# Reading a Nanobody Interface, Edit by Edit

These notes follow one nanobody as it is edited against a DUF2922 domain-containing protein from *Anaerosphaera*. The sequence shown may be a single domain of that protein.

Target, DUF2922 domain-containing protein: MENAKSLELELSDVNEKVLKLSMFDPKDDIAREDIVNFEQAIVSSNVFLGPTGNIKEVSKAYIKEINIKEIL

Starting nanobody: QVKLEESGGGSVQTGGSLRLTCAASGRTYSIGYVGWFRQAPGKEREFVSGIQWRGSSTGYADSVKGRFTISRDNAKNTVDLQMNSLKPEDTAIYYCAASQLDYARGGESLYKYWGQGTQVTVSS

Modelled complex:
Amino acid sequence: MENAKSLELELSDVNEKVLKLSMFDPKDDIAREDIVNFEQAIVSSNVFLGPTGNIKEVSKAYIKEINIKEIL
Amino acid sequence: QVKLEESGGGSVQTGGSLRLTCAASGRTYSIGYVGWFRQAPGKEREFVSGIQWRGSSTGYADSVKGRFTISRDNAKNTVDLQMNSLKPEDTAIYYCAASQLDYARGGESLYKYWGQGTQVTVSS
């Protein structure tokens, strides 16, 4: 099994309600700039509608990585 | 990267059925969501149906609800679109597309990988 890696995102709408998204197989060197660029694209294009309105910002972003070491 | 190949297109009379298959190969662990889009001559490409790769969420455009069913088989890395009660208005090139996001539905710009398309023709 290959390493399972995802970029976990929380998008906050104008009423501070959160839409959660996962992006699978993100590039290895995700930096703050990548998150800022994603945020700008999402906010400017209105591709996602939040739970109660337009998305205002990415309020949380982290890498989730699962590593499995077989003992047997 | 991910390669998508559509199959199952063809010609059928009104009221008929077709089953489209999208086969994914390559880095399939990158796939979060698979969608079917279609484009009729002279029209903009539109969302038809989508399914989460690792979940139970499905979506359908209003124009196909009740007639089309999307399903997936992760052992075979395929997503199928069963199209029943076909109408002339369903005539289009059907495209399979995949996004790395676990939800994308009709957001065409969110889909990184696209197939070449398969023609579906529904005659009177």

## The site and the starting interface

Every structure and every change in binding described here is computed by a prediction model; nothing has been measured in the lab.

Nanobody residues are counted straight along the chain, not by an antibody numbering scheme. The modelled site on the target is largely a β-strand running through L21, S22, M23 and F24, followed by a loop that holds D25. F38, V47 and F48 add more hydrophobic surface. The site therefore offers three things: greasy side chains, a negative charge at D25, and strand backbone that can hydrogen-bond.

The starting nanobody uses all three. In CDR1, R27 forms a salt bridge with the target's D25, Y29 rests against E2 and D25, and S30 hydrogen-bonds to D25. In CDR2, R54 lies against F24. In CDR3, Q100 and D102 pair backbone to backbone with the target's F24 and S22, and their side chains also hydrogen-bond to target backbone. L101 sits on M23, and L110 covers V47 and F48.

Each variant below is built on the best design so far, the incumbent. Try to guess each result from the heading before reading on.

## Variant 1: Y29V and S30Y

Two neighbours in CDR1 change together, and the variant ranks far worse than the incumbent, which stays in place. Before the edits, Y29 packs against the target's E2 and D25, while S30 touches and hydrogen-bonds to D25. Afterwards the model cannot place either new side chain with confidence. One likely factor is that valine is smaller than tyrosine and has no aromatic ring, so it offers less surface at position 29. The two edits are not separated, so neither can be blamed alone.

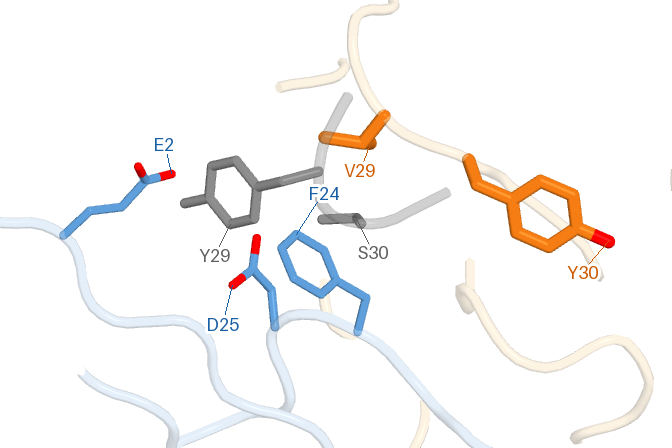
Close-up of edits Y29V and S30Y near target residues E2, F24 and D25, with the old side chains gray, the new ones orange and the target's residues blue. These views use one predicted model apiece and draw its polar contacts as dashes; the description keeps to bonds found in a majority of the models.

## Variant 2: Y29R, Q100W, L101H and D102T

One edit falls in CDR1 and three in a row in CDR3; this variant scores far below the incumbent and is not carried forward. The CDR3 stretch is the part that pairs with the target strand: Q100 and D102 hydrogen-bond to F24, D25 and S22, and L101 sits on M23. None of the four replacements gets a confident position. Histidine is more polar than leucine, which probably suits the hydrophobic M23 less well. With four edits at once, that is only one possible contributor.

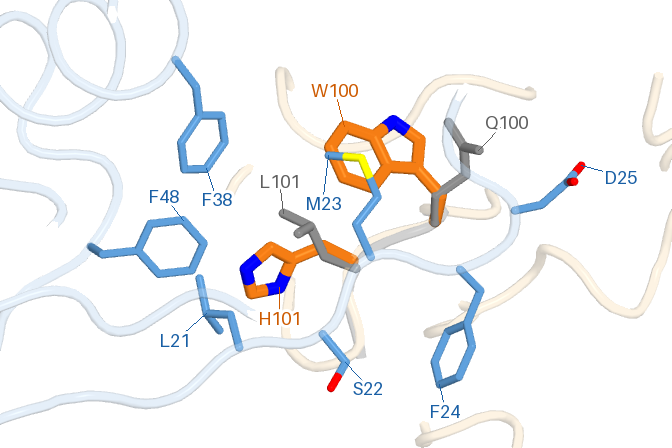
Close-up of edits Q100W and L101H, laid onto the earlier design's pose, near target residues M23, F24, F38 and F48.

## Variant 3: R27K, Y29K, S30Y and Q100H

Three CDR1 positions and one in CDR3 change here. The predicted affinity is lower than the incumbent's, so the starting design remains the reference. The original residues supply the salt bridge from R27 to the target's D25, the packing of Y29, the hydrogen bond from S30, and Q100's bonds to the backbone of F24 and D25. No replacement is placed confidently. R27K keeps the positive charge, so loss of charge is not the obvious explanation. The bulk that tyrosine brings to position 30 may be part of it, but the edits cannot be told apart.

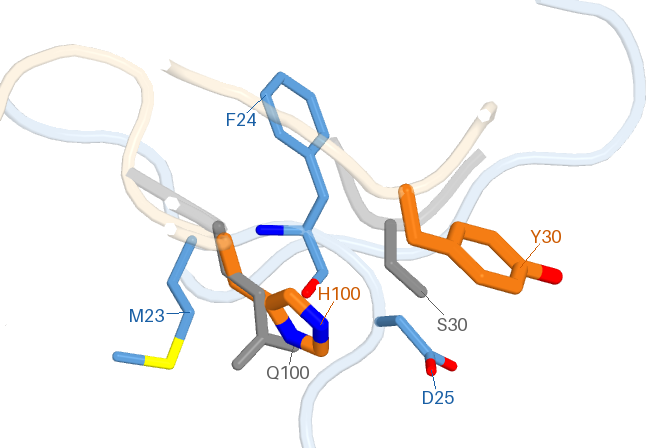
Close-up of edits Q100H and S30Y near target residues M23, F24 and D25.

## Variant 4: S30I, I31F, Q100E and Y103W

This set spans CDR1 and CDR3, and it is expected to be a far weaker binder than the incumbent, which is kept. I31 and Y103 make only slight contact with the target, I31 with F24 and Y103 with L21 and F48. S30 and Q100 do more, through their hydrogen bonds. All four new residues lack a confident pose. Q100E is a plausible culprit, since it brings a negative charge close to the target's own negative D25. That remains an inference, because three other edits come with it.

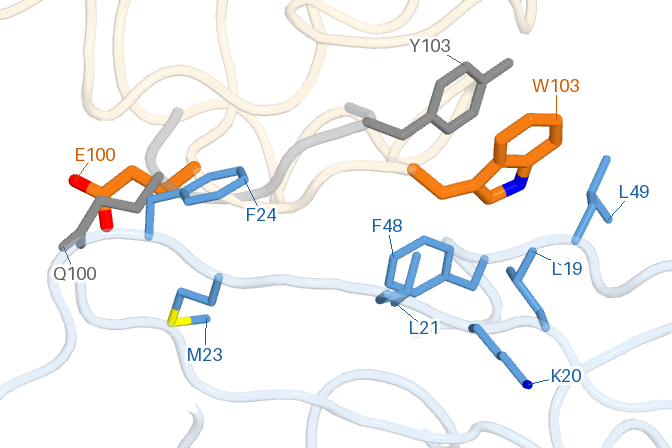
Close-up of edits Q100E and Y103W near target residues L21, F24 and F48.

## Variant 5: S30L and D102E

With one edit in CDR1 and one in CDR3, the variant ranks far worse, and the incumbent holds. D102 starts with a backbone pairing to the target's S22, a side-chain hydrogen bond to that residue's backbone, and packing against S22 and F24. Neither L30 nor E102 can be placed reliably. Glutamate has the same charge as aspartate but is longer, so it may not fit where the shorter side chain did. S30L changes at the same time, and its share is unknown.

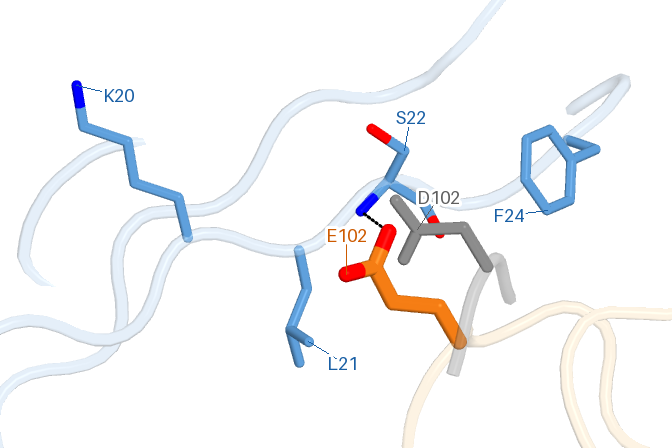
Close-up of edit D102E near target residues L21, S22 and F24.

## Variant 6: I31Y and Y103V

Both edits fall at positions that only graze the target, yet the variant still scores below the incumbent and is set aside. Y31 keeps the same light touch on the target's F24 that I31 had. V103 gains proper packing on F48, where Y103 had only slight contact with L21 and F48. On paper the interface loses little and gains a hydrophobic contact, so the contacts do not explain the drop.

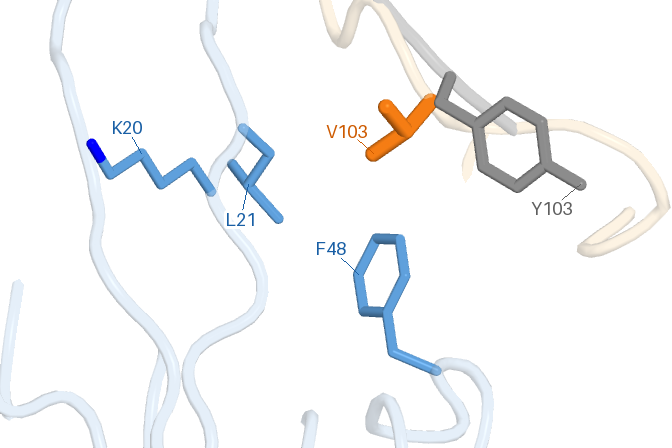
Close-up of edit Y103V near target residues L21 and F48.

## Variant 7: G32W and Y103K

Here CDR1 gains a tryptophan and CDR3 a lysine, and predicted affinity is far lower. The incumbent is unchanged. G32 lies close to the target's F24 and Y103 close to L21 and F48, both touching only lightly. Neither new side chain is confidently placed. Going from glycine, which has no side chain, to the bulkiest one of all may crowd the region around F24, though Y103K could contribute as well.

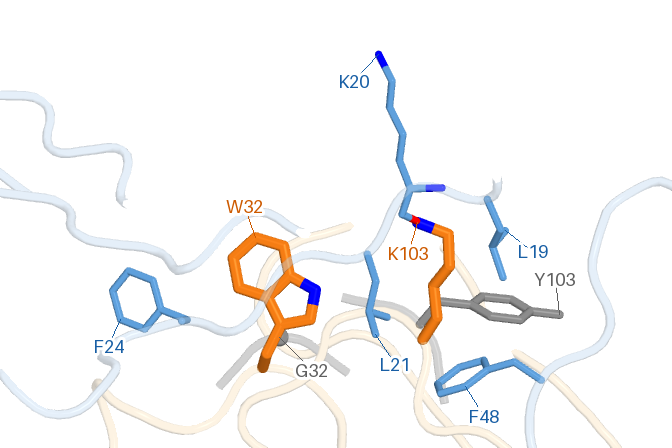
Close-up of edits Y103K and G32W near target residues L21, F24 and F48.

## Variant 8: R27S, Y29F, Q100R and Y103M

Two edits in CDR1 and two in CDR3 give a variant that ranks worse than the incumbent, so the starting design carries on. All four new residues are modelled without confidence. The incumbent's R27 forms a salt bridge with the target's D25, and serine has no charge with which to replace it. That loss is a reasonable suspect. Y29F, by contrast, removes only a hydroxyl group. The data still do not divide the effect among the four.

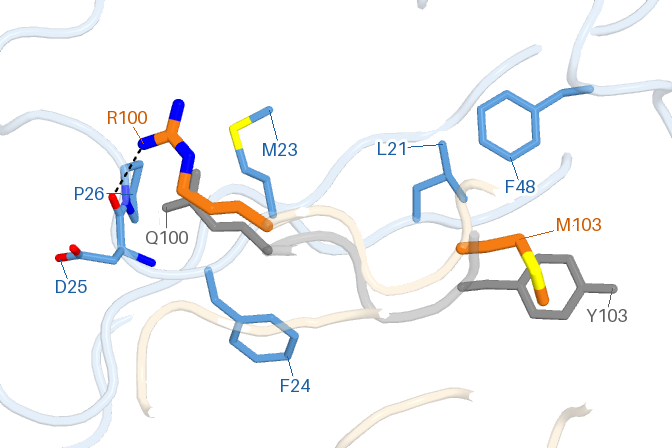
Close-up of edits Q100R and Y103M near target residues M23, F24, D25 and F48.

## Variant 9: S30R and I31E

Two adjacent CDR1 residues become charged, and the result is expected to be a far weaker binder; the incumbent stays. An arginine near the target's D25 might look attractive, but R30 finds no confident position, and neither does E31. I31 originally brushes against F24. Glutamate puts a negative charge beside that aromatic ring and near D25, which probably counts against it. The pair was not split, so this is tentative.

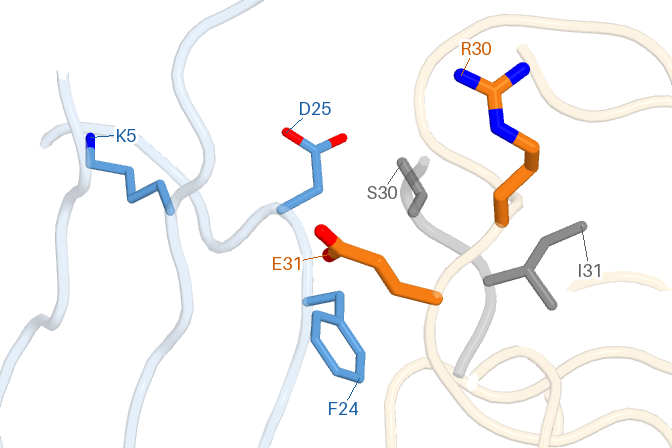
Close-up of edits S30R and I31E, laid onto the earlier design's pose, near target residues F24 and D25.

## Variant 10: R54K and D102S

One edit in CDR2 joins one in CDR3, and this variant ranks better than the incumbent and replaces it. K54 still packs on the target's F24, as R54 did. S102 keeps everything D102 had: the backbone pairing with S22, the side-chain hydrogen bond to the backbone of S22, and the packing on S22 and F24. The listed contacts are therefore the same before and after. A possible reason for the gain is that serine makes these contacts without aspartate's negative charge, but R54K is not ruled out as a contributor.

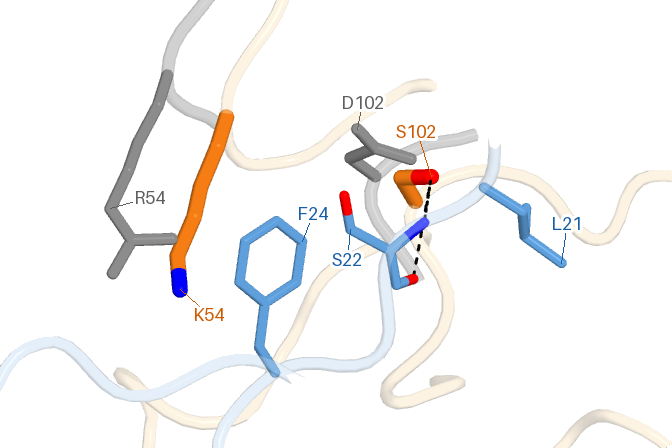
Close-up of edits D102S and R54K near target residues S22 and F24.

## Variant 11: K54R and L101F

Position 54 returns to its original arginine while CDR3 gains a phenylalanine. The variant scores above the incumbent and takes its place. R54 packs on the target's F24 just as K54 did. L101 already touches L21, M23 and F38, and F101 covers those three and reaches F48 too. The larger aromatic side chain plausibly suits this hydrophobic patch. Elsewhere, S30 regains a hydrogen bond to D25 and Q100 packs on M23, while S102 loses its packing on F24 and Y103 its packing on F48. K54R came along too, so L101F cannot claim the whole gain.

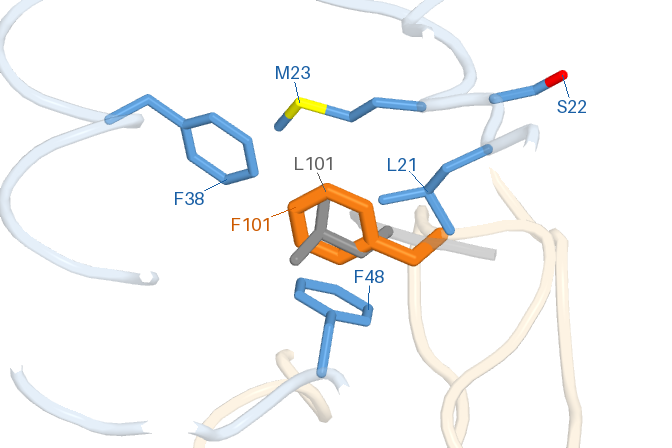
Close-up of edit L101F near target residues L21, M23, F38 and F48.

## Variant 12: S102T and Y103F

Both edits are small and sit side by side in CDR3, yet the variant ranks far worse and the incumbent stands. T102 keeps the hydrogen bonds to the target's S22 and adds packing on F24. F103 packs on L21, where Y103 only grazed it. The one listed loss is the hydrogen bond from S30 to D25. These contacts do not account for so large a fall.

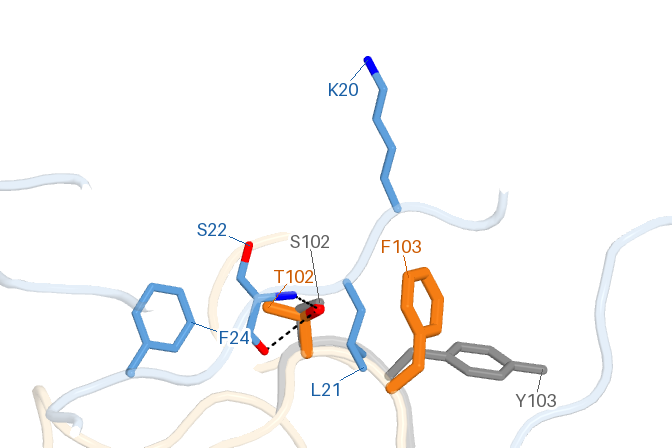
Close-up of edits S102T and Y103F near target residues L21, S22 and F24.

## Variant 13: Y29N and S102Y

One CDR1 edit and one CDR3 edit leave predicted affinity far lower, so neither is kept. Y29 had packed on the target's E2 and D25, and S102 had made its paired hydrogen bonds with S22. The model is unsure where either replacement goes. Tyrosine is much larger than serine and may be too bulky so close to the target strand. Y29N could matter just as much.

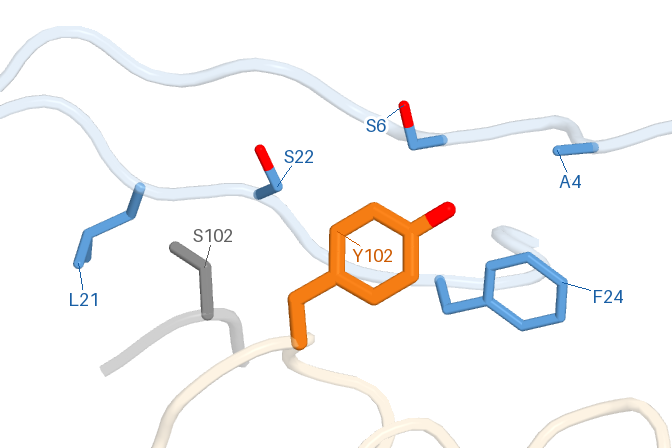
Close-up of edit S102Y near target residues S22 and F24.

## Variant 14: S30Y and R54E

This time CDR1 and CDR2 change together, and the variant scores far below the incumbent, which remains. Y30 is clearly placed and still touches and hydrogen-bonds to the target's D25. E54, however, has no steady contact, whereas R54 packed on F24. R27's salt bridge with D25 disappears too, as does Y29's packing on D25. Reversing the charge at position 54, in a region that already holds the negative D25, is a likely factor.

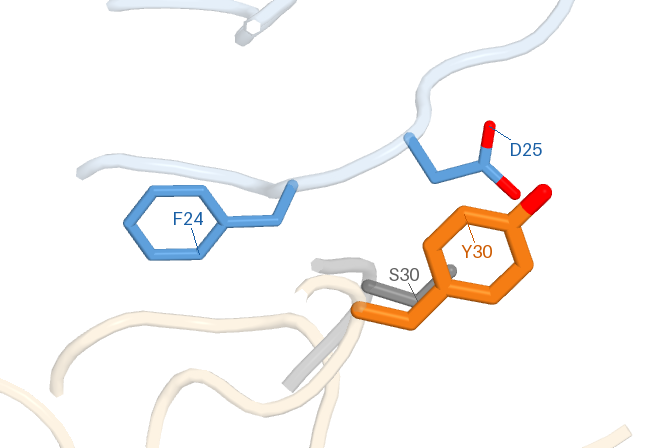
Close-up of edit S30Y near target residues F24 and D25.

## Variant 15: R27H, G32A, S102N and G107R

Two CDR1 and two CDR3 positions change, and the variant is expected to be a far weaker binder; the incumbent is retained. Several contacts actually grow. A32 packs on the target's F24, R107 packs on V47 and F48 and hydrogen-bonds to the backbone of V47, and Y103 packs on L19. N102 keeps the bonds to S22. Against this, H27 has no steady contact where R27 made its salt bridge, and F101 loses F48. Histidine is mostly uncharged at neutral pH, so the lost pairing with D25 may outweigh the gains.

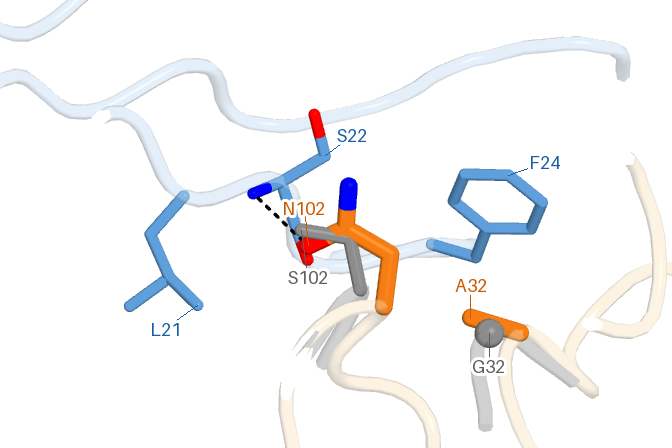
Close-up of edits S102N and G32A near target residues S22 and F24.

## Variant 16: S30G, Q52E, R105Y and G106N

The edits cover all three CDRs, and the variant ranks better than the incumbent and replaces it. G30 gives up the hydrogen bond to the target's D25 and only skims F24 and D25. Positions 52, 105 and 106 have no steady target contact before or after. The direct contacts therefore do not explain the improvement, and the four edits cannot be ranked against one another.

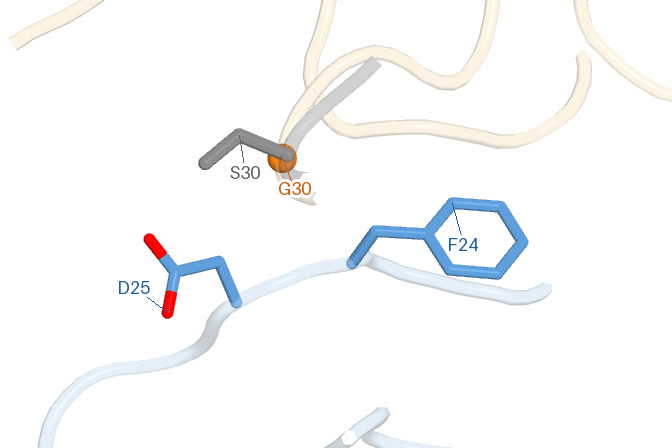
Close-up of edit S30G near target residues F24 and D25.

## The best design

The last variant is the best overall, and it ranks far better than the starting nanobody.

Best nanobody: QVKLEESGGGSVQTGGSLRLTCAASGRTYGIGYVGWFRQAPGKEREFVSGIEWRGSSTGYADSVKGRFTISRDNAKNTVDLQMNSLKPEDTAIYYCAASQFSYAYNGESLYKYWGQGTQVTVSS

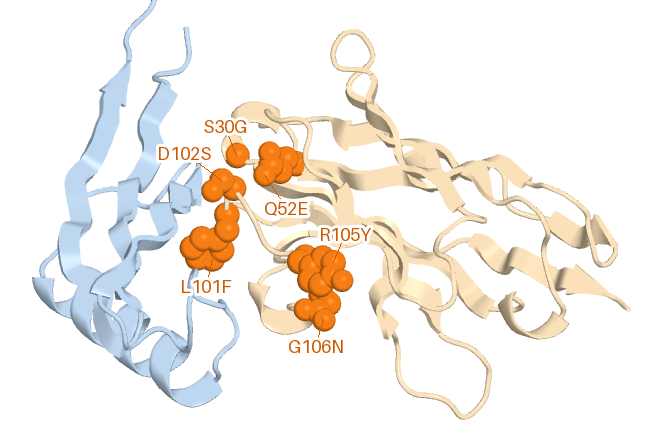
The whole complex, with the target pale blue, the nanobody pale orange and the side chains that differ from the start shown as orange spheres.

It differs from the start by S30G, Q52E, L101F, D102S, R105Y and G106N. The model is confident of its interface, in which Y29 now packs on the target's A4, K5 and F24.

## What this target wants from a binder

The predictions favor a CDR3 that pairs with the target strand and fills its hydrophobic patch. Position 100 does best as glutamine, which bonds to the backbone of F24 and D25; tryptophan, histidine, glutamate and arginine all appear in losing variants, though never alone. Position 101 wants a large hydrophobic side chain. Phenylalanine covers L21, M23, F38 and F48, while histidine appears only in a losing set. Position 102 favors a small polar residue, and serine is the best found. Glutamate, threonine, asparagine and tyrosine all lose in company, even where the bonds to S22 survive. L110, which packs on V47 and F48, was never varied.

Around D25 and F24, the predictions favor arginine at position 27 for the salt bridge, and tyrosine at 29, where none of five replacements helped. Position 54 should carry a positive, F24-packing side chain: both arginine and lysine occur in improved designs. Position 30 seems to prefer being small, since glycine arrives with a gain while tyrosine, isoleucine, leucine and arginine arrive with losses.

Some things are best avoided: extra bulk at positions 30 and 102, and negative charge where it would face F24 and D25. Replacing I31, G32 or Y103 also looks unwise, although they touch the target only lightly and the contacts do not show why. Most of these edits were tested in groups, so each preference is a predicted tendency, not a proven rule.